# How a small binder meets an edge strand and its lysine

What does a single lysine, sitting among acidic and greasy neighbors at the end of a strand, ask of a protein that docks beside it? That lysine belongs to the target, a GNAT family acetyltransferase from Actinocorallia; enzymes of this family move an acetyl group from acetyl-CoA onto another molecule. The binder is a minibinder of 91 residues.

Target sequence: MRIREDPRGVGRDAGRAECERGGMSVEIVKAGPEVVDELRDLWLELHHHHQRVQPGWRYKDDEDSWRVRREEYLRWLSGDGFVLLARQDGELVGYALVDVRTDADDTWVSDDRAAHIRSLLVRPEGRGHGLGTGLLDAIDTELAALGVQDVWIDALAANDRAIGLYEQRGFRPAVLYLARLRA

Starting binder sequence: GDDDDDELAERYVDLAREAARILRERGVEDVIIYISVDSDESLLASMRFNLNFLENVPESLFGEDDPDLKRLKRARETLEGYIARVEKKLQ

Co-folded model of the target and the binder:
Amino acid sequence: MRIREDPRGVGRDAGRAECERGGMSVEIVKAGPEVVDELRDLWLELHHHHQRVQPGWRYKDDEDSWRVRREEYLRWLSGDGFVLLARQDGELVGYALVDVRTDADDTWVSDDRAAHIRSLLVRPEGRGHGLGTGLLDAIDTELAALGVQDVWIDALAANDRAIGLYEQRGFRPAVLYLARLRA
Amino acid sequence: GDDDDDELAERYVDLAREAARILRERGVEDVIIYISVDSDESLLASMRFNLNFLENVPESLFGEDDPDLKRLKRARETLEGYIARVEKKLQ
């Protein structure tokens, strides 16, 4: 259970009959490739976040960035990969997209399968409510159901906040990309 | 799965959403429910995820003999029953 430190959770529309449901609960739902086109705006928010965190790269524009990522999402979801959609009062406030690789064998001791969290985003409206932790917990729940133990996630090197969250969850740095990109 | 599993999954989803609604109405913030129903294993894991918040209801937010607290306790018992049914199926 995700209990907020602030015990007040009643929404601003408390006077309406439907407003007794307003405000604070988030529903995380597992989904598949059928929802990929719903992710475009959230992906673009993540894409713009990457540009703020790592401003030195030459980023594709929104349409080309989405074209590339959409194709990747469909590929990753073609097997045991999955999407988690987080909604607050029907509004999409975050998501995670998880790839499950079946060719994960490597030169160290490893299982045949490994998960790779390809995208994880919480919109500003969903922050401060433990949703990032909730999404990571839901990922752990699904991976346990699939029998998948090894989990990878990428983070931009400059994103100390994300890295800190992942380290608190037991992730440790594994590989560093060092790049010399043309201007 | 089969038609009985689809009916169980639908009842489970309704139960989880209703419990979250009650908690929200009582001022519990950060109620996060998780719904996964596409396999028996995912269904069971999802039900156990949501059972956890029903086991940890902050009872201090409810008065003595509060009907909403009673509803939450009944939801917990019902969900435990659903879990037992799916566990038996997976054996």

The lysine is K30 of the target. It ends the strand M24 to K30, which the binder's own strand, V31 to I35, pairs with. Beside it lie the target's helix from L131 to A145 and the loop at H129. The binder adds helix 1 before its strand and helix 2 after it, while helix 3 stays away from the target.

Every structure and every effect on binding described here is a model's reasonable guess, not a laboratory measurement. Each trial starts from the current lead, and its mutations are carried forward only if the result outperforms that lead.

## Helix 1 and the loop after the strand

Trial 1. L23 sits on the binder's helix 1. What happens if this large greasy side chain is cut back, with L23A?

Prediction: the mutation outperforms the current lead by a wide margin in silico, so L23A is carried forward. Neither L23 nor A23 makes a steady contact with the target. The changes appear elsewhere: the binder's V31 gains a backbone H-bond with the target's M24, and Y34 now packs against K30. Those gains may be part of the story, but the contacts don't show how a distant alanine produces them.

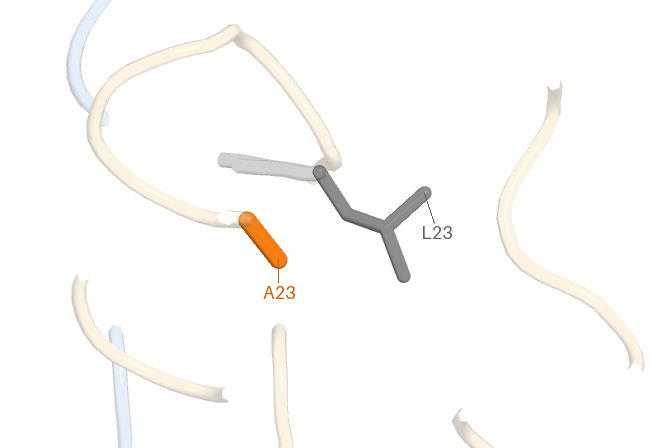
Close-up of L23A, with the old side chain in gray and the new one in orange; no target residue is close enough to be drawn. In every panel, a dashed line is a polar contact in that particular model; the description keeps to bonds found in a majority of the models.

Trial 2. S36 lies in the loop just after the binder's strand. Can a longer, negatively charged side chain work here, as in S36E?

Prediction: S36E is strongly damaging, and the lead stays as it was. Both S36 and E36 rest against the target's K30, so that contact survives. The pose shifts, however. The binder's I35 loses its backbone H-bond with K30, and D38 loses both its packing and its salt bridge with the same lysine. A plausible reading is that a second, bulkier acid competes with D38 for K30.

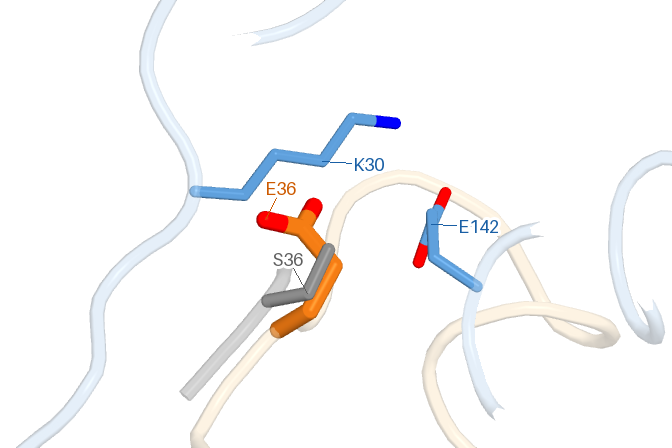
Close-up of S36E with the target's K30 and E142.

Trial 3. Now three mutations come together: E29G in the loop before the strand, S36P in the loop after it, and V86I on helix 3. Does the binder accept all of them?

Prediction: the trio ranks far lower, and none of it is kept. In the lead, E29 and V86 have no steady target contact, while S36 packs against K30. With the mutations in place, the model cannot settle on a binding pose it trusts, so there are no new contacts to read. Glycine loosens a backbone and proline stiffens it, so either could plausibly upset its loop, but nothing here separates the three.

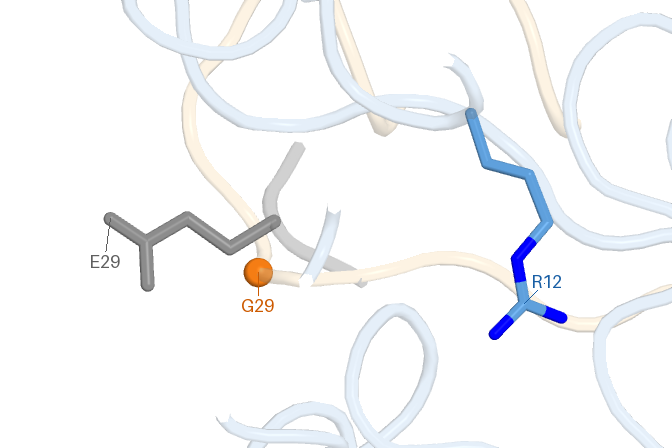
Close-up of E29G with the target's R12.

## The paired strand and its two flanks

Trial 4. I32 is in the middle of the binder's strand. Would a large aromatic side chain that can also form H-bonds do better, as in I32Y?

Prediction: I32Y underperforms the current lead in silico and is dropped. I32 packs on the target's I28. Y32 packs on V26 and L131 instead, and its side chain H-bonds to the backbone of H129 and L131. That looks like a gain, yet the pose shifts and the binder's Y34 loses its packing on K30. Perhaps the big ring fits only by moving the binder, at a cost the new H-bonds don't repay.

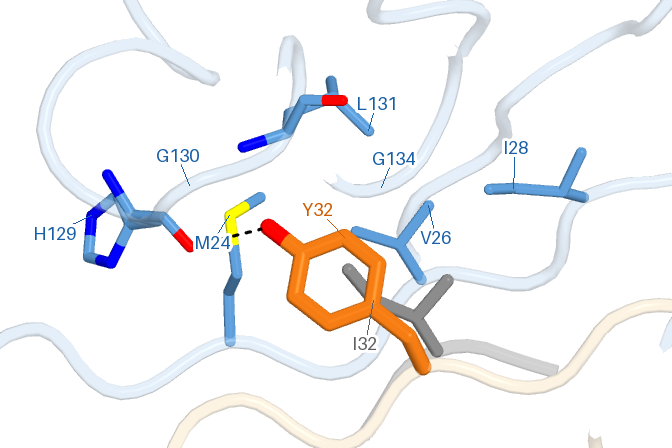
Close-up of I32Y with the target's M24, V26, I28, H129, G130, L131 and G134.

Trial 5. What if both ends of the strand change at once, with R24T on helix 1, E29D in the loop before the strand and S36K in the loop after it?

Prediction: predicted affinity falls steeply, and the lead is unchanged. R24 of the lead uses its side chain to H-bond to the backbone of the target's G23, and it packs on G23 and S25. E29 touches nothing steadily, and S36 packs on K30. The triple variant gives no dependable pose. Bringing a lysine to K30 would set two positive charges close together, which may contribute, though the loss of R24 could matter as much.

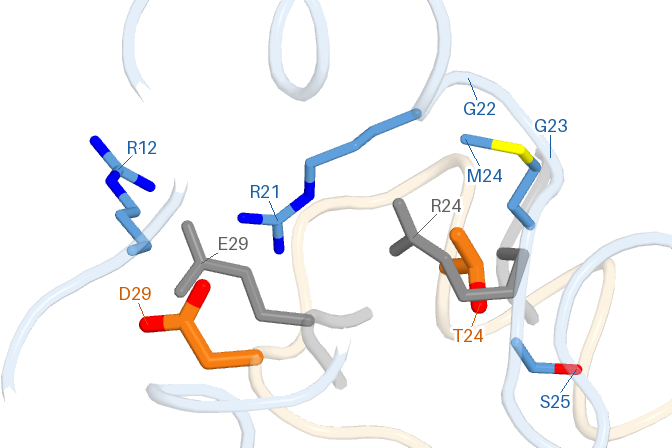
Close-up of R24T and E29D with the target's R12, R21, G22, G23, M24 and S25.

Trial 6. How does the interface respond to three changes of modest size: R17M on helix 1, D30E in the loop before the strand, and F49Y on helix 2?

Prediction: together they are heavily damaging, and none is carried forward. R17 packs on the target's E27 and forms a salt bridge with it; M17 keeps only the packing. D30 H-bonds to H129 and packs on it, whereas E30 makes just light contact with M24, H129 and G130. Y49 holds on to the packing of F49 on D137, A138 and T141, and its side chain adds an H-bond to the backbone of G134. Elsewhere the binder's R24 gains a salt bridge with D89, but Y34 loses K30 and L84, and I35 loses E27. The lost charge pairing at E27 is a likely contributor, not a proven one.

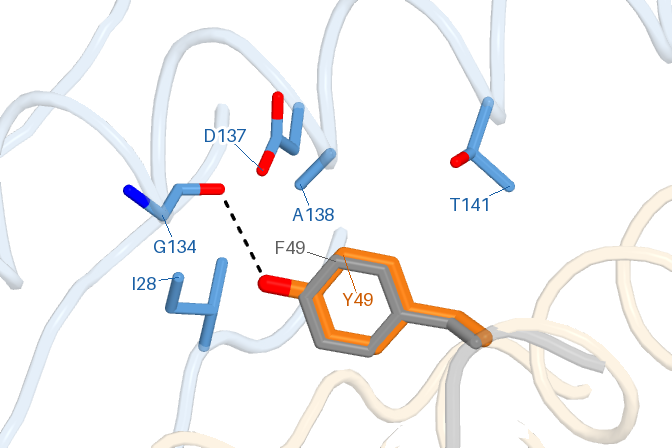
Close-up of F49Y with the target's I28, G134, D137, A138 and T141.

Trial 7. Back to the middle of the strand: can I32 become a long, flexible, greasy side chain, as in I32M?

Prediction: I32M is tolerated, ranking level with the current lead, which is therefore kept. M32 still packs on the target's I28 and also reaches L131 and G134. The pose shifts, with mixed effects: D30 gains a backbone H-bond with M24 and E41 packs on A145, but Y34 loses K30. Methionine's flexibility may let it fit where a rigid ring does not.

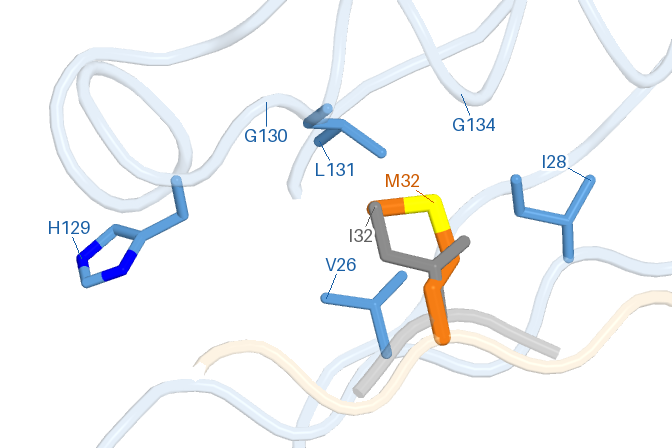
Close-up of I32M with the target's V26, I28, H129, G130, L131 and G134.

## Helix 2 and the strand beside it

Trial 8. S42 is on the binder's helix 2. Is there room for a large aromatic ring there, with S42F?

Prediction: S42F is severely damaging and is not kept. S42 H-bonds to the target's K30 and E142. F42 instead packs on K30, E142, A145 and L146, which is more surface but no H-bond. Around it, the binder's Y34 loses its packing on K30 and L84, and D38 loses its packing on K30. The ring's bulk probably pushes its neighbors out of place.

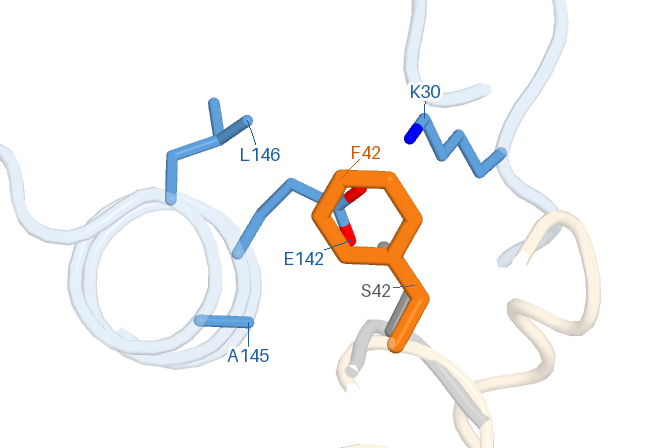
Close-up of S42F with the target's K30, E142, A145 and L146.

Trial 9. What follows from I33N in the strand, combined with E41V and A45N on helix 2?

Prediction: this set ranks far lower, and the lead stands. I33 pairs through its backbone with the target's V26 and I28 and packs on E27. A45 packs on T141, while E41 only grazes A145. None of this can be followed into the variant, because its modelled pose is not reliable. Asparagine is less at home in a strand than isoleucine, so I33N is a reasonable suspect, but the set was never split.

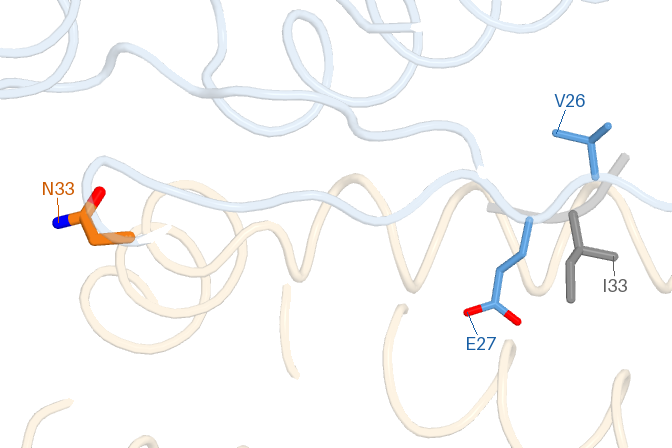
Close-up of I33N, with the variant laid onto the earlier design's pose, and the target's V26 and E27.

Trial 10. Another trio spans strand and helix: V31N, S42I and F49Y. Can the interface absorb it?

Prediction: it is expected to be very damaging, and all three mutations are dropped. In the lead, V31 forms backbone H-bonds with the target's M24 and V26, S42 H-bonds to K30 and E142, and F49 packs on D137, A138 and T141. The variant has no pose firm enough to say which of these survive. Isoleucine is bulkier than serine and cannot replace its H-bonds, which may be one part of the loss.

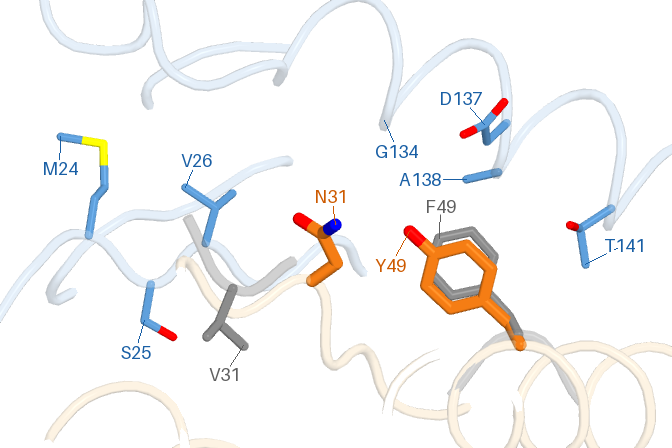
Close-up of F49Y and V31N, with the variant laid onto the earlier design's pose, and the target's M24, S25, V26, G134, D137, A138 and T141.

Trial 11. Are two phenylalanines side by side acceptable in the strand? The mutations are E29A, I33F and Y34F.

Prediction: the set is tolerated, with no real change in rank, so the lead is retained. A29, like E29, has no steady contact. F33 keeps the backbone H-bonds with the target's V26 and I28 but loses the packing on E27. F34 keeps I28, L84, A138 and T141, and gives up K30 and the H-bond to E142. Elsewhere R24 gains a salt bridge with D89 and E41 packs on A145, while S42 loses its H-bond to K30. The ring of Y34 may therefore matter more than its hydroxyl, at least in this company.

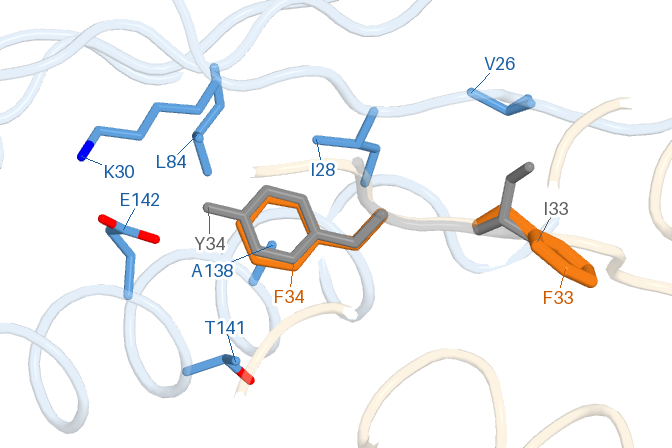
Close-up of Y34F and I33F with the target's V26, I28, K30, L84, A138, T141 and E142.

## The loop before the strand and the strand's far end

Trial 12. E29 comes just before the strand. What does reversing its charge do, as in E29K?

Prediction: predicted affinity stays about the same, and E29K is not carried forward. E29 has no steady target contact, while K29 packs on the target's G22 and G23. D30 gains a backbone H-bond with M24 and E41 packs on A145, but S42 loses its H-bond to K30. Glycines offer a side chain little to grip, which may be why the extra contact brings no benefit.

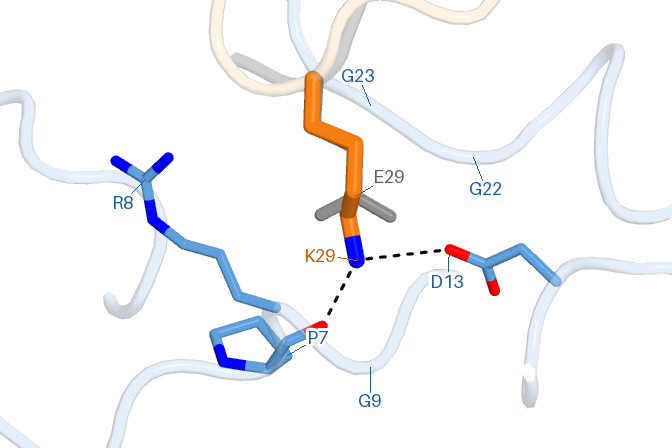
Close-up of E29K, with the old binder laid onto the new pose, and the target's P7, R8, G9, D13, G22 and G23.

Trial 13. I35 closes the binder's strand. Does it matter if the side chain loses a single carbon, in I35V?

Prediction: I35V ranks lower than the current lead, which stays in place. V35 still packs on the target's E27 and keeps the backbone H-bond with I28, but the one with K30 is gone. R17 also loses its packing on E27, Y34 loses T141 and D38 loses K30; in return, R24 packs on R21 and Y34 on V29. The smaller side chain may leave the strand's end less firmly held.

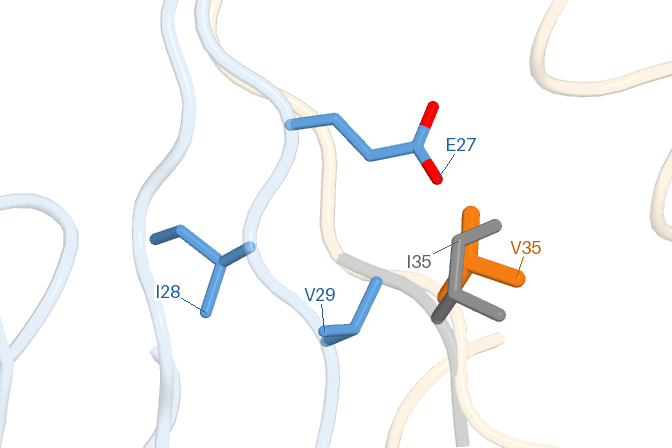
Close-up of I35V with the target's E27, I28 and V29.

## Helix faces at and beyond the interface

Trial 14. Can the helices carry more bulk and grease, through R26Y on helix 1 with E41I and S46M on helix 2?

Prediction: the combination is strongly damaging, and the lead is unchanged. The lead's contacts don't explain the size of the drop: R26 has no steady one, and E41 and S46 only brush the target's A145 and T141. The variant's pose is too uncertain to interpret. Three greasier side chains might disturb the binder itself, but that is a guess.

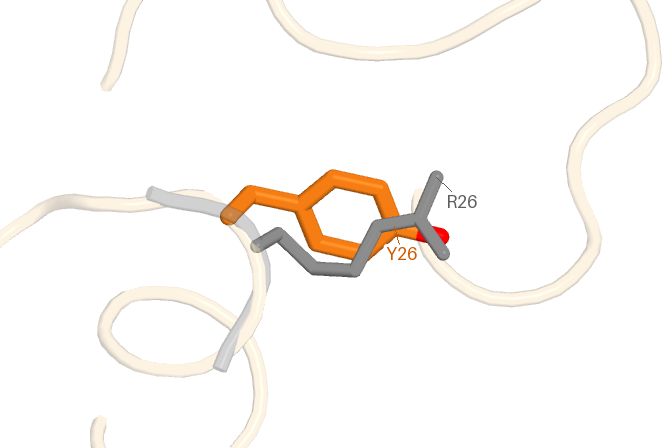
Close-up of R26Y, with the variant laid onto the earlier design's pose; no target residue is close enough to be drawn.

Trial 15. What do changes far from the target do? Here Y12F on helix 1 joins G81K and R85E on helix 3.

Prediction: the trio is advantageous and ranks higher, so all three mutations are carried forward. None of the positions has a steady target contact before or after, and the one recorded change at the interface is a loss, the H-bond from S42 to K30. The contacts therefore don't explain the gain. Glycine tends to loosen helices, so G81K may steady helix 3, though no trial tests it alone.

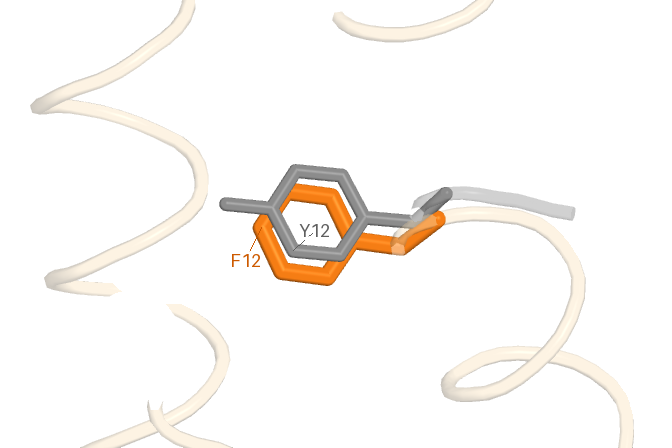
Close-up of Y12F; no target residue is close enough to be drawn.

Trial 16. How does the new lead take R17Y on helix 1 together with S42I and A45N on helix 2?

Prediction: it takes them badly, ranking far lower, and none is kept. R17 packs on the target's E27 and forms a salt bridge with it, S42 H-bonds to E142, and A45 lightly touches T141 and A145. The variant yields no trustworthy pose. Tyrosine lacks the positive charge that pairs with E27, a probable cost, but the other two mutations may share the blame.

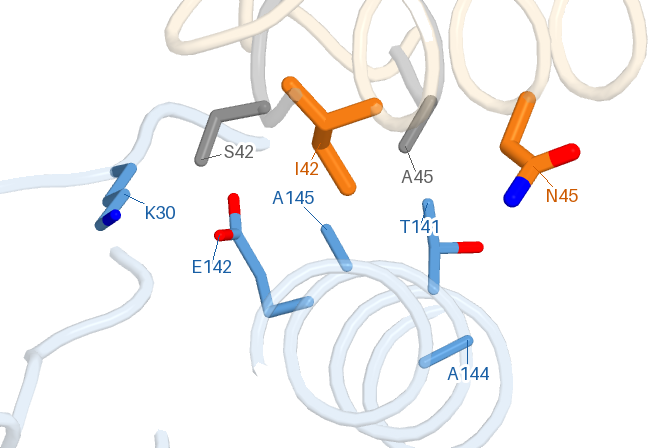
Close-up of S42I and A45N with the target's K30, T141, E142, A144 and A145.

## The H129 loop and the K30–E142 corner

Trial 17. Do D30N before the strand and E41P and S42H on helix 2 work as a group?

Prediction: the group underperforms in silico by a wide margin, and the lead stays. D30 has a backbone H-bond with the target's M24, a side-chain H-bond to M24's backbone, and both an H-bond and packing with H129. N30 keeps only the packing on H129. P41 loses most of E41's contact with A145. H42 keeps the H-bond to E142, adds one to K30, and packs on E142, A145 and L146. Meanwhile R24 loses its H-bond to G23's backbone and Y34 loses L84. Losing the negative charge of D30 may hurt, but the group alone cannot show it.

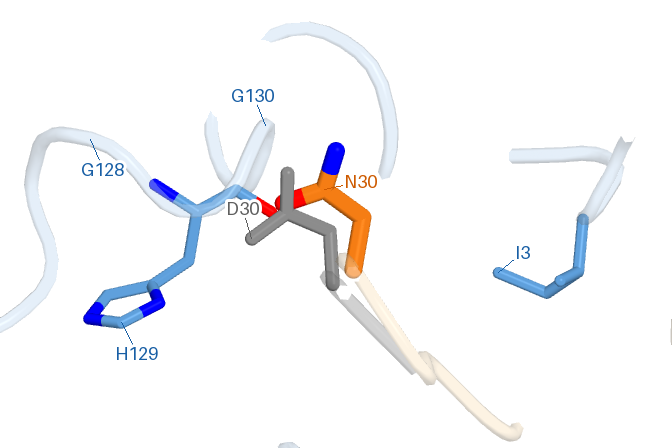
Close-up of D30N, with the old binder laid onto the new pose, and the target's I3, G128, H129 and G130.

Trial 18. And S42H by itself?

Prediction: S42H alone is highly damaging, and the lead is kept. H42 makes the same contacts as in the group: H-bonds to K30 and E142, and packing on E142, A145 and L146. R24 gains a salt bridge with D89, but V31 loses its packing on S25 and Y34 loses L84. More contacts at one position do not mean higher predicted affinity. As with F42, the side chain's size is the likeliest problem.

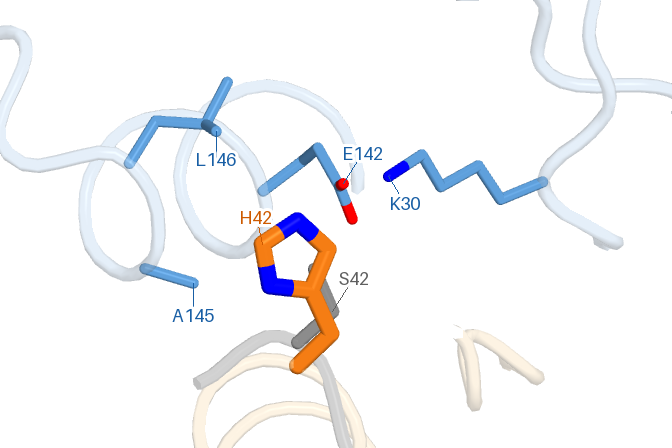
Close-up of S42H with the target's K30, E142, A145 and L146.

The overall best design is thus the lead set by trial 15, which carries L23A, Y12F, G81K and R85E. It ranks far higher than the starting design, though none of its four mutations touches the target.

Final binder sequence: GDDDDDELAERFVDLAREAARIARERGVEDVIIYISVDSDESLLASMRFNLNFLENVPESLFGEDDPDLKRLKRARETLEKYIAEVEKKLQ

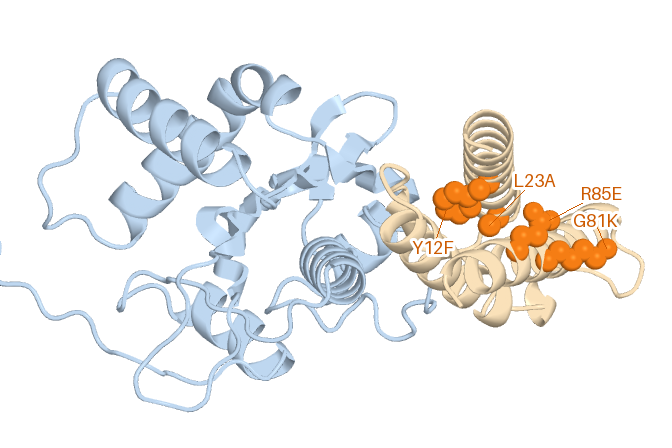
The whole final complex, with the target in pale blue, the binder in pale orange, and the side chains that differ from the start as orange spheres.

## What this target wants from a binder

The predictions favor a binder strand that pairs with the target's M24 to K30. Position 32 takes isoleucine or methionine but not tyrosine, and position 35 prefers isoleucine to valine. Position 34 wants an aromatic ring over I28, L84, A138 and T141; phenylalanine is tolerated there, as it is at 33, though only seen as a pair.

Around K30 and E142 the space is tight. Position 42 favors small, polar serine: phenylalanine and histidine each fail alone. Position 36 also favors serine, since glutamate fails alone and proline and lysine fail in groups. D38, never varied, supplies the acid for K30.

At the edges, the case is softer. Arginine at 17 suits E27, and aspartate at 30 suits M24 and H129, but their replacements were tested only in company. The same doubt covers R24, A45 and F49. Position 29 is forgiving: lysine alone is tolerated.

What should be avoided is bulk at 36 and 42, and trading away the charges that face E27 and K30. The predictions also suggest looking beyond the contact surface, because both gains came from positions that never touch the target.